Engineer: What is the target, and where does the binder sit?

Analyst: It is creatininase, the enzyme that hydrolyses creatinine to creatine. The site is mostly helical, with many acidic side chains and some hydrophobic ones. These structures and outcomes are all computed predictions, not laboratory measurements.

Engineer: The target sequence is: MSDTIGSHPASWAGKPYREIEELATSDGSVLVVPVGSIEQHGHHLPVATDTILADAVAKAGAEHADDSVPVLLTPPVWAGYSPHHRSFGGTITREHGSLRETLEEIADAALDNGFDALLLLNGHGGNASLIDSAVSTIGVDQPDSEVLGLTYFELAEPFIDEIRESEIGGMAHAGEFETSLMLHLRPELVHDDREGTYQEEPYDRSQQDLFVGGPLSVYRPFEDYSPSGAIGDPTLATAEKGARIHDRLGDAMGDLLERIHEENR

The starting binder, a nanobody, is: QVKLEESGGGLVQAGGSLRLSCAASGSTSLISRMGWFRQAPGKEREFVADIRTSSGKTYYADSVKGRFTIYRDNYKNTVYLQMNSLKPEDTAVYYCNAQDFLFREDYWGQGTQVTVSS

This is the structural model for those sequences.
């Protein structure tokens, strides 16, 4: 019931239009647009993992933020830019330009309601550069609003080393991080076959997992990284770790929402 | 947004010890490191030590390495600086510092005076 469209107290979709107008015109109002993906996540995680997790973090942030912060959350943009996962099946990828235009159209229509700030909250690493570009384009077109973008798992930077057991590379794709969160949030969607593989011989200055990267962009077919499609060690994931990560992400996201609100009052 | 309150300063003889405390309050969830700087009269503020909140890694200025220890209380958002084998040149106002991961902003306490008599 709490997972249905419109059921969360901060959900845009659950409000009649006058409540949206009143909240949007509140001083320092913040709109959050979660952005996900439909892509393979190994044998054990659903293809909507990025969408589920971005939406959950947006909701946790609204719950953890001070009640006085005027926040609305849209339904997530559920399909992202994921051509690099196409070879495993189950992937629904948008074209890069199509996703960007969709985000611009949603932002334009929503910000016309009078929100002071918009945050694109991304759940998929492959969307990240597109999010950066969209922020600039939307910001140019909406000069009266502050426009921001963030990939949600970056909020774990201050705390993730307290929780992780895997080596560098163990939280890359459907690994310890995402699998732990899914075990906590949607255990019924997590399967037992938790196969993952660490990258062999990665460049030192390239992206190695969600929390370790560098300036060098590298493309390789995903099947070259992992036979199952998962990169890392999902066998280290637990629901208890997921609960800790989710709670800490909620705190971090709540603090971010409070800061955005204060900057735009 | 982030408020830092120091305590534990005072007057001590050379060779003695003091422990400084810094308690953080407010929007602390984005803080990625906390530490100490000091400023002697007529000198620029200088780094003393810090600790990474996630990994617990610590870093020290060469002038205090081996004598000072920084550590964190996981339950109280509090960072401590244990200062042993104090020297007159350690005399300064000690400032707590915190740095936010996302905004890369520095927050500062009001400072606590440490005076080491010869």
């Amino acid at each position: 019931m709490s997972d249905t469209i419109g059921s969360h107290p901060a959900s845009w979709a659950g409000k009649p239009y006058r409540e949206i107008e009143e909240l949007a015109t509140s001083d320092g109002s913040v709109l959050v647009v979660p952005v996900g993906s439909i892509e393979q996540h190994g044998h054990h995680l659903p293809v909507a993992t990025d969408t589920i997790l971005a939406d959950a973090v947006a909701k946790a942030g609204a719950e953890h933020a001070d009640d006085s912060v005027p926040v609305l959350l849209t339904p997530p943009v559920w399909a992202g830019y994921s051509p690099h996962h196409r070879s495993f099946g189950g992937t629904i990828t948008r074209e890069h330009g199509s996703l960007r235009e969709t985000l611009e159209e949603i932002a334009d229509a929503a910000l016309d309601n009078g929100f002071d700030a918009l945050l694109l909250l991304n759940g998929h690493g492959g969307n990240a550069s597109l999010i950066d570009s969209a922020v600039s384009t939307i910001g140019v077109d909406q000069p009266d609003s502050e426009v921001l973008g963030l990939t949600y798992f970056e909020l774990a930077e201050p705390f993730i080393d307290e929780i992780r057991e895997s080596e560098i590379g163990g939280m890359a794709h459907a690994g310890e991080f995402e699998t732990s969160l899914m075990l906590h949030l949607r255990p019924e969607l997590v399967h037992d076959d938790r196969e993952g593989t660490y990258q062999e011989e990665p460049y030192d200055r390239s992206q190695q997992d969600l929390f370790v990267g560098g300036p060098l962009s590298v493309y390789r077919p995903f099947e070259d990284y992992s036979p199952s499609g998962a990169i890392g060690d999902p066998t280290l994931a637990t629901a208890e770790k997921g609960a800790r990560i989710h709670d800490r992400l909620g705190d971090a996201m709540g603090d971010l929402l409070e800061r955005i609100h204060e900057e735009n009052r | 947004q982030v408020k830092l309150e120091e305590s534990g300063g005072g007057l001590v003889q050379a060779g003695g010890s003091l422990r400084l405390s810094c308690a953080a309050s407010g929007s602390t969830s984005l803080i990625s490191r906390m530490g100490w700087f000091r400023q002697a009269p007529g000198k620029e503020r200088e780094f003393v030590a810090d600790i990474r909140t996630s990994s617990g890694k610590t870093y020290y200025a060469d002038s205090v390495k081996g004598r000072f220890t920084i550590y964190r209380d996981n339950y109280k958002n509090t960072v401590y600086l244990q200062m042993n084998s104090l020297k007159p040149e350690d005399t300064a106002v000690y400032y707590c510092n915190a740095q936010d991961f996302l905004f890369r902003e520095d927050y500062w306490g009001q400072g606590t005076q440490v005076t080491v008599s010869s």

Numbering runs sequentially along each chain, without an antibody scheme. The first mutant is S27I, in the binder's CDR1, where serine rests against target D255. What happens?

Analyst: Predicted binding is much weaker, and the binder cannot be placed reliably. A branched, greasy side chain probably suits this charged surface poorly. The start remains the working design.

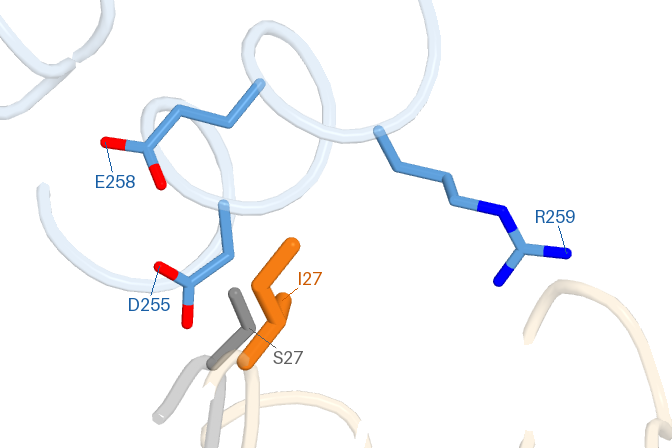
S27I near target D255, E258 and R259, with the old side chain gray, the new one orange and target residues blue. Only one of the repeated predictions is pictured each time, with dashes for its possible hydrogen bonds; the discussion ignores those that don't recur across predictions.

Engineer: What about T28D+S55R? Binder T28 grazes target D255, and S55, in CDR2, leans on target D161.

Analyst: Predicted affinity decreases sharply, with no dependable pose. Arginine might seem a match for D161, but aspartate at 28 could repel D255. Neither swap can be blamed separately.

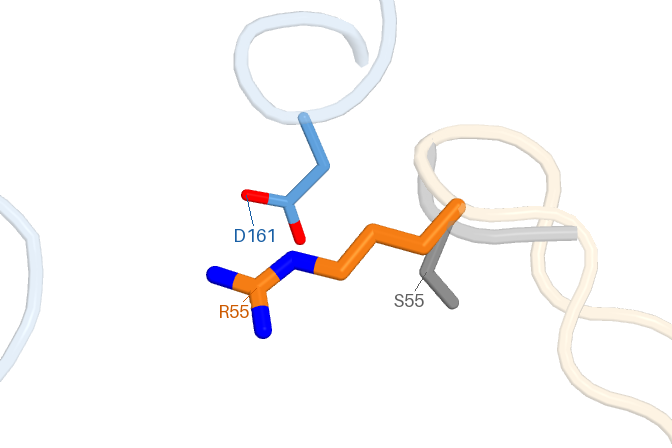
S55R laid onto the earlier design's pose, beside target D161.

Engineer: T53I+S54D? Binder T53 hydrogen-bonds to the backbone of target P158. S54 contacts target P158 and F159 and bonds to the backbone at P158, I160 and D161.

Analyst: Predicted binding is weaker. I53 only brushes target P158 and E162. D54 keeps the backbone-to-backbone bond with P158, loses the others and brings negative charge near D161. Binder L30 also leaves target D255. Lost bonds and repulsion may both contribute.

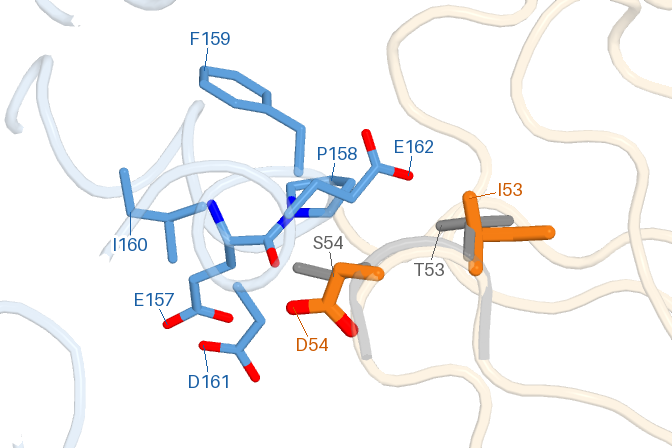
T53I+S54D beside the target stretch from E157 to E162.

Engineer: S54Y+F103H changes that serine along with CDR3's F103, which lies against target L256 and R259. How does it fare?

Analyst: There is a large decrease in predicted affinity, and the pose is uncertain. Tyrosine may crowd the target backbone, while histidine offers L256 a less hydrophobic partner. Either could be responsible.

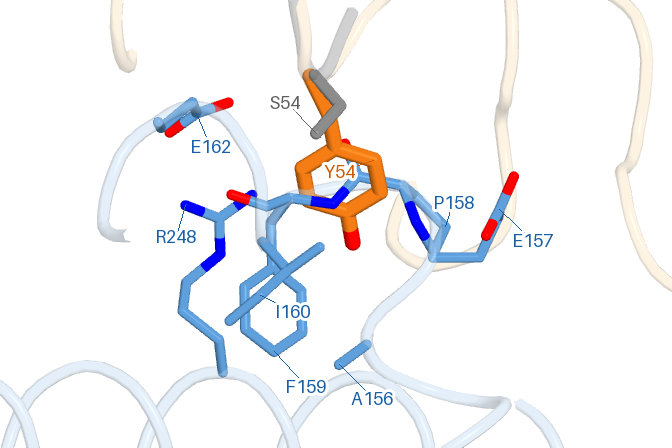
S54Y laid onto the earlier design's pose, near target E157, P158, F159 and I160.

Engineer: And T53V+E105R? Binder T53 has its bond to target P158, and E105 forms a salt bridge with target R259.

Analyst: This mutant has much weaker predicted binding and no trustworthy placement. Valine mimics threonine's shape without its hydroxyl, and arginine would put positive charge opposite R259. Both are plausible costs.

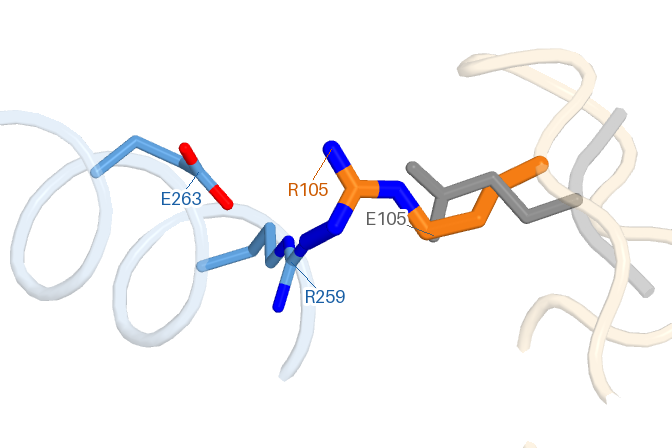
E105R with target R259 and E263.

Engineer: What does S54L do alone, replacing the serine that bonds to the target backbone around P158?

Analyst: Predicted affinity decreases steeply, leaving the pose unresolved. Leucine is bulkier and has no hydroxyl, so I infer that this spot needs a small hydrogen-bonding side chain.

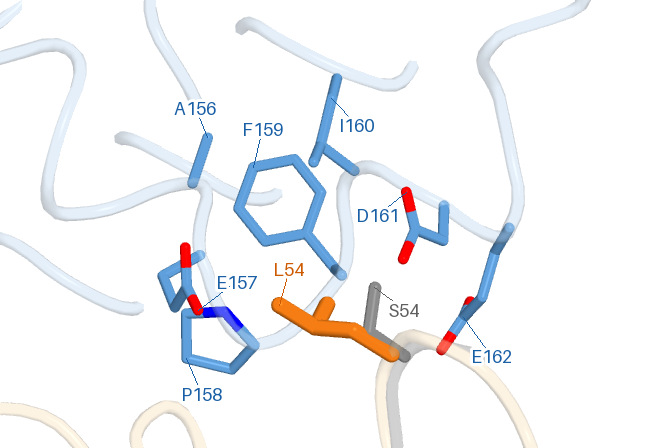
S54L laid onto the earlier design's pose, along target A156 to E162.

Engineer: And T53W, at the threonine bonded to target P158?

Analyst: The prediction is weaker binding. Tryptophan merely skims target P158 and E162, the hydrogen bond disappears, and binder L30 again loses target D255. The large ring apparently gains too little contact to replace the hydroxyl.

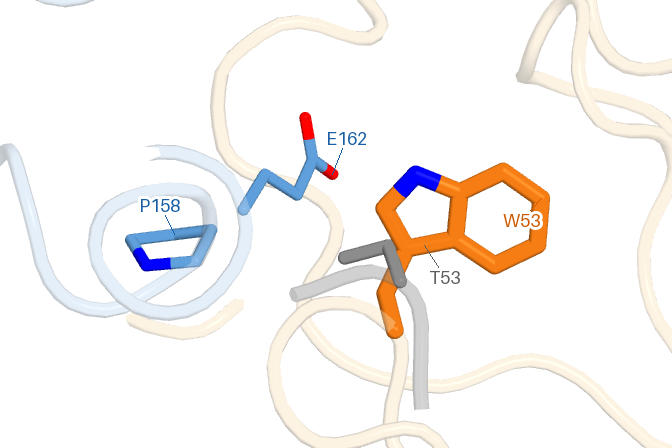
T53W beside target P158 and E162.

Engineer: S29A? Binder S29 touches target D251, A252 and D255, and bonds to D255 through both backbone and side chain.

Analyst: Predicted affinity increases, so this becomes the working design. Alanine keeps the same neighbours and the backbone bond, giving up the side-chain bond. The contacts don't explain the gain, though a methyl group may be cheaper to bury beside A252 than a hydroxyl.

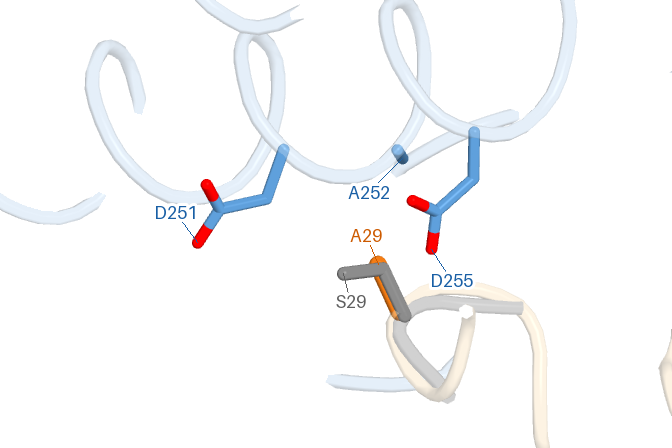
S29A with target D251, A252 and D255.

Engineer: What about S54L with A29 in place? Binder S54 now bonds to the backbone of target E157 as well as P158, I160 and D161.

Analyst: Predicted binding is again far weaker, with no reliable pose. The CDR1 swap doesn't appear to relax the need for a small polar residue here.

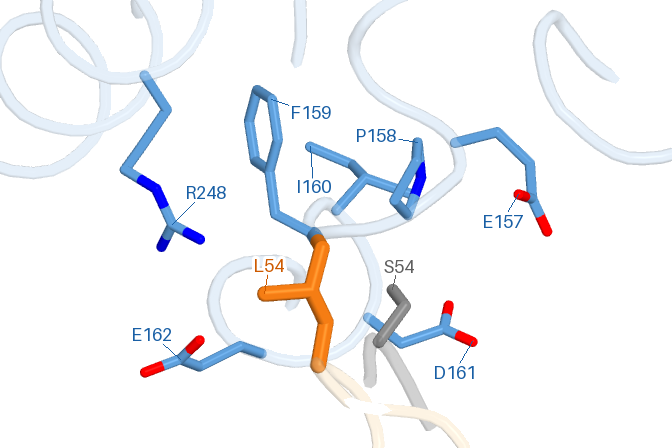
S54L near target E157 to E162 and R248.

Engineer: S27Y+T53D? Binder S27 meets target D255, and T53 bonds to target P158.

Analyst: A steep decrease in predicted affinity follows, and the complex is poorly defined. Aspartate normally cannot donate a hydrogen bond to a backbone carbonyl as threonine can. Tyrosine's share of the loss is unknown.

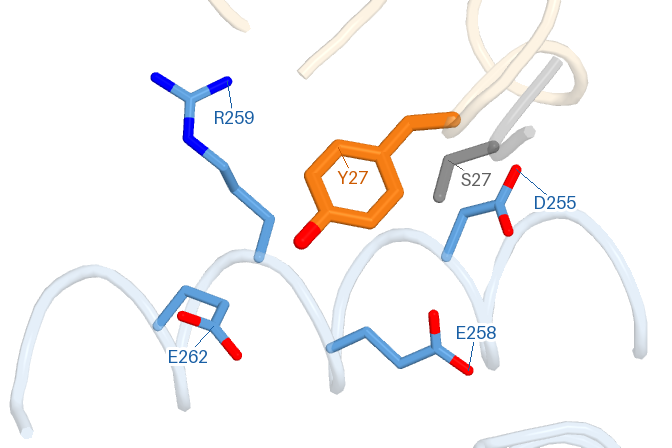
S27Y with target D255, E258, R259 and E262.

Engineer: How about L30D, where the binder's leucine sits against target A252 and D255?

Analyst: Binding is predicted to be much weaker, without a settled pose. Aspartate would trade hydrophobic contact for negative charge beside D255, which probably makes it costly to bury.

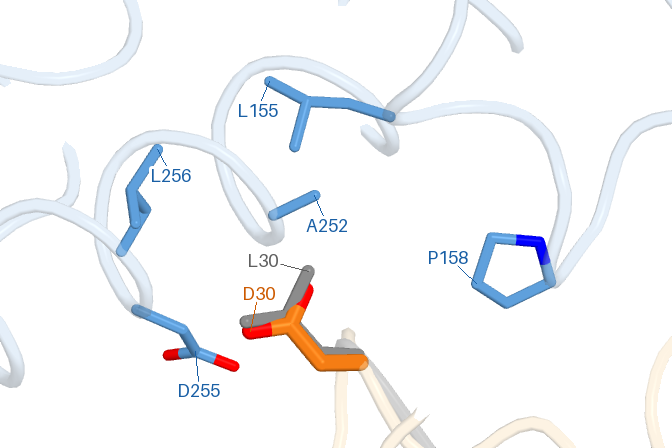
L30D laid onto the earlier design's pose, among target L155, P158, A252, D255 and L256.

Engineer: F103E replaces the binder's ring against target L256 and R259. What is the result?

Analyst: Predicted affinity decreases greatly, and no convincing arrangement emerges. Glutamate could in principle pair with R259, but binder E105 already does so. Covering L256 and the arginine's hydrocarbon stem probably matters more.

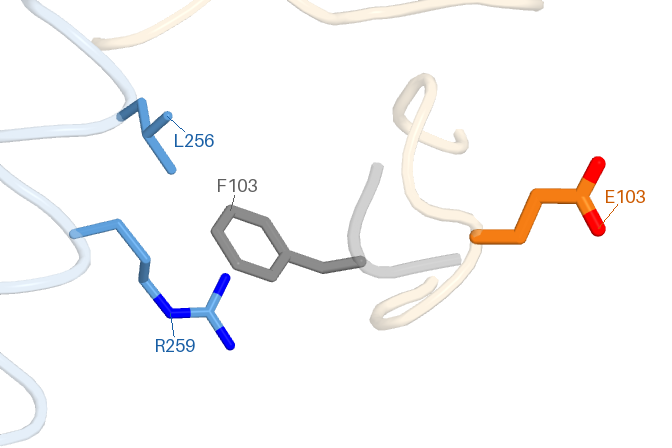
F103E laid onto the earlier design's pose, with target L256 and R259.

Engineer: S32N+L102I? Binder S32 has only glancing contact with target E157 and P158, while L102 rests on target L256.

Analyst: Predicted binding is stronger, and both swaps enter the working design. N32 hydrogen-bonds to E157 and settles against P158. I102 only lightly touches target L150, L155 and L256, while binder L30 gains contact with L256. Asparagine's longer reach may help, but neither swap is tested alone.

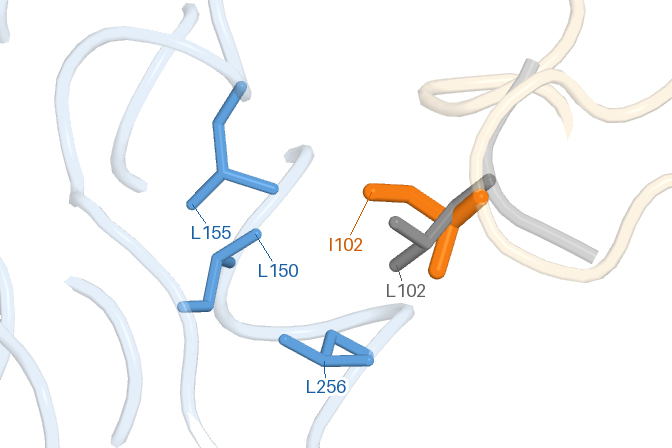
L102I with target L150, L155 and L256.

Engineer: And S54Y+S55H? Binder S54 has its bonds to the target backbone, and S55 now just grazes target D161.

Analyst: The modelled affinity decreases heavily, and the placement is unreliable. Crowding at 54 would fit the leucine results, although histidine may contribute too.

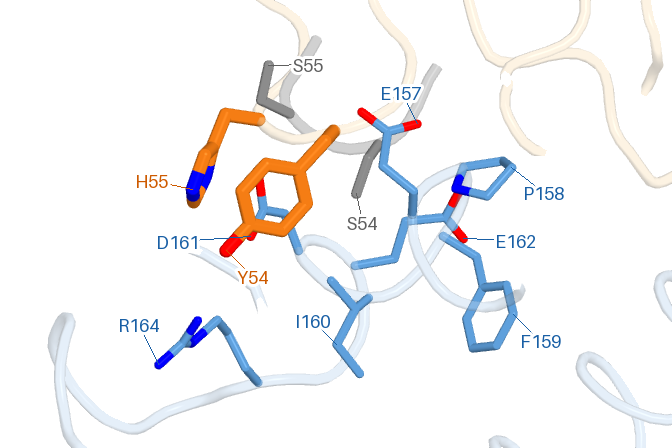
S54Y+S55H laid onto the earlier design's pose, near target E157 to E162 and R164.

Engineer: What of S27R+R52E? Binder S27 touches target D255, and R52 has no consistent target contact.

Analyst: Here predicted affinity increases, and the pair joins the working design. R27 lies along target D255 and E258 and forms salt bridges with E258 and E262. E52 finds no steady partner. A long, positive side chain seems suited to this acidic helix, though an indirect effect of E52 cannot be excluded.

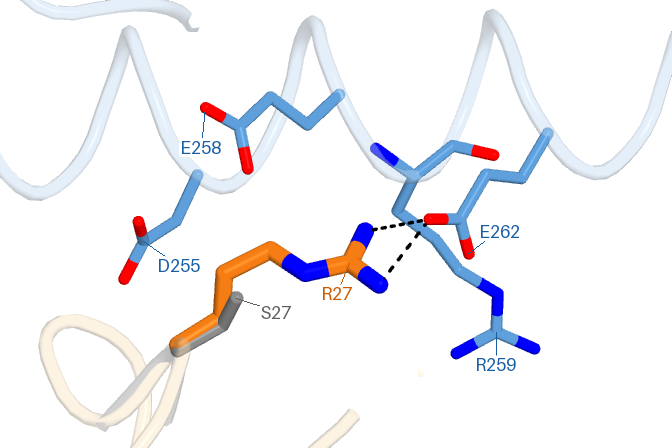
S27R with target D255, E258, R259 and E262.

Engineer: R27Q+L30P? Binder R27 makes those salt bridges, and L30 contacts target A252, D255 and L256.

Analyst: Far weaker binding is predicted, with no credible pose. Glutamine lacks the charge for salt bridges, and proline could distort the loop while shrinking its hydrophobic surface. Their effects can't be separated.

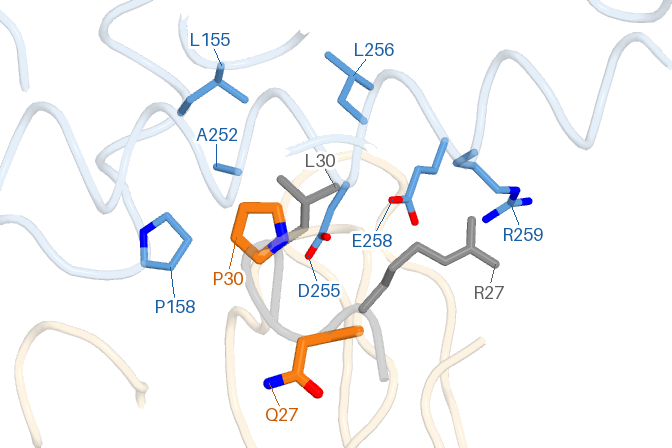
R27Q+L30P laid onto the earlier design's pose, near target A252, D255, L256 and E258.

Engineer: And L30E, replacing that same leucine against target A252, D255 and L256?

Analyst: Predicted affinity decreases by a wide margin. E30 touches target L155, P158 and A252 but leaves D255 and L256. Binder N32 loses its bond to target E157, and binder F101 loses target L155. As with aspartate, charge seems to fit badly in this largely hydrophobic spot.

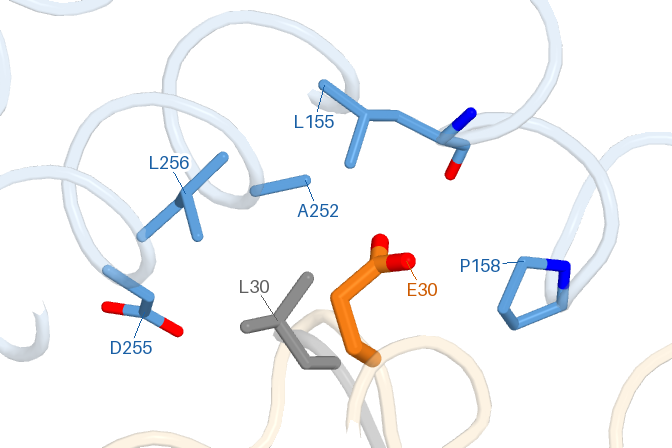
L30E among target L155, P158, A252, D255 and L256.

Engineer: Which design comes out best overall?

Analyst: The one carrying S27R+S29A+S32N+R52E+L102I. Its predicted binding is much stronger than the start's, and its interface is modelled with confidence.

Its sequence is: QVKLEESGGGLVQAGGSLRLSCAASGRTALINRMGWFRQAPGKEREFVADIETSSGKTYYADSVKGRFTIYRDNYKNTVYLQMNSLKPEDTAVYYCNAQDFIFREDYWGQGTQVTVSS

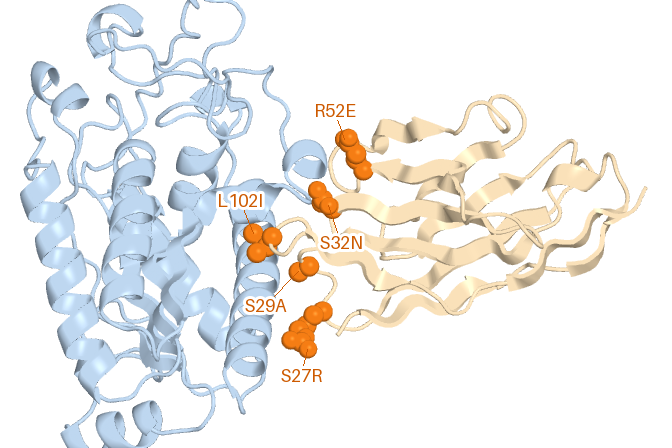
The final complex, with the target pale blue, the binder pale orange and side chains that differ from the start as orange spheres.

Engineer: So what does this target want from a binder?

Analyst: In CDR1, the predictions favor a small alanine at 29 against target D251, A252 and D255, and a hydrophobic leucine at 30 against A252, D255 and L256. The best design also has arginine at 27 for target E258 and E262, and asparagine at 32 for target E157, though each arrives with a second swap.

In CDR2, they favor the small hydroxyl side chains of T53 and S54, bonding to the target backbone around P158. In CDR3, they favor aromatic F103 over target L256 and R259, with E105 kept as R259's charge partner. Binder F101, against target E154, L155, E157 and P158, and framework R72, paired with target E162, also carry contacts but are untested.

The predictions argue against isoleucine at 27, bulk at 53 or 54, and acids at 30 or 103. Charge appears most useful where it reaches an opposite charge without displacing hydrophobic contact.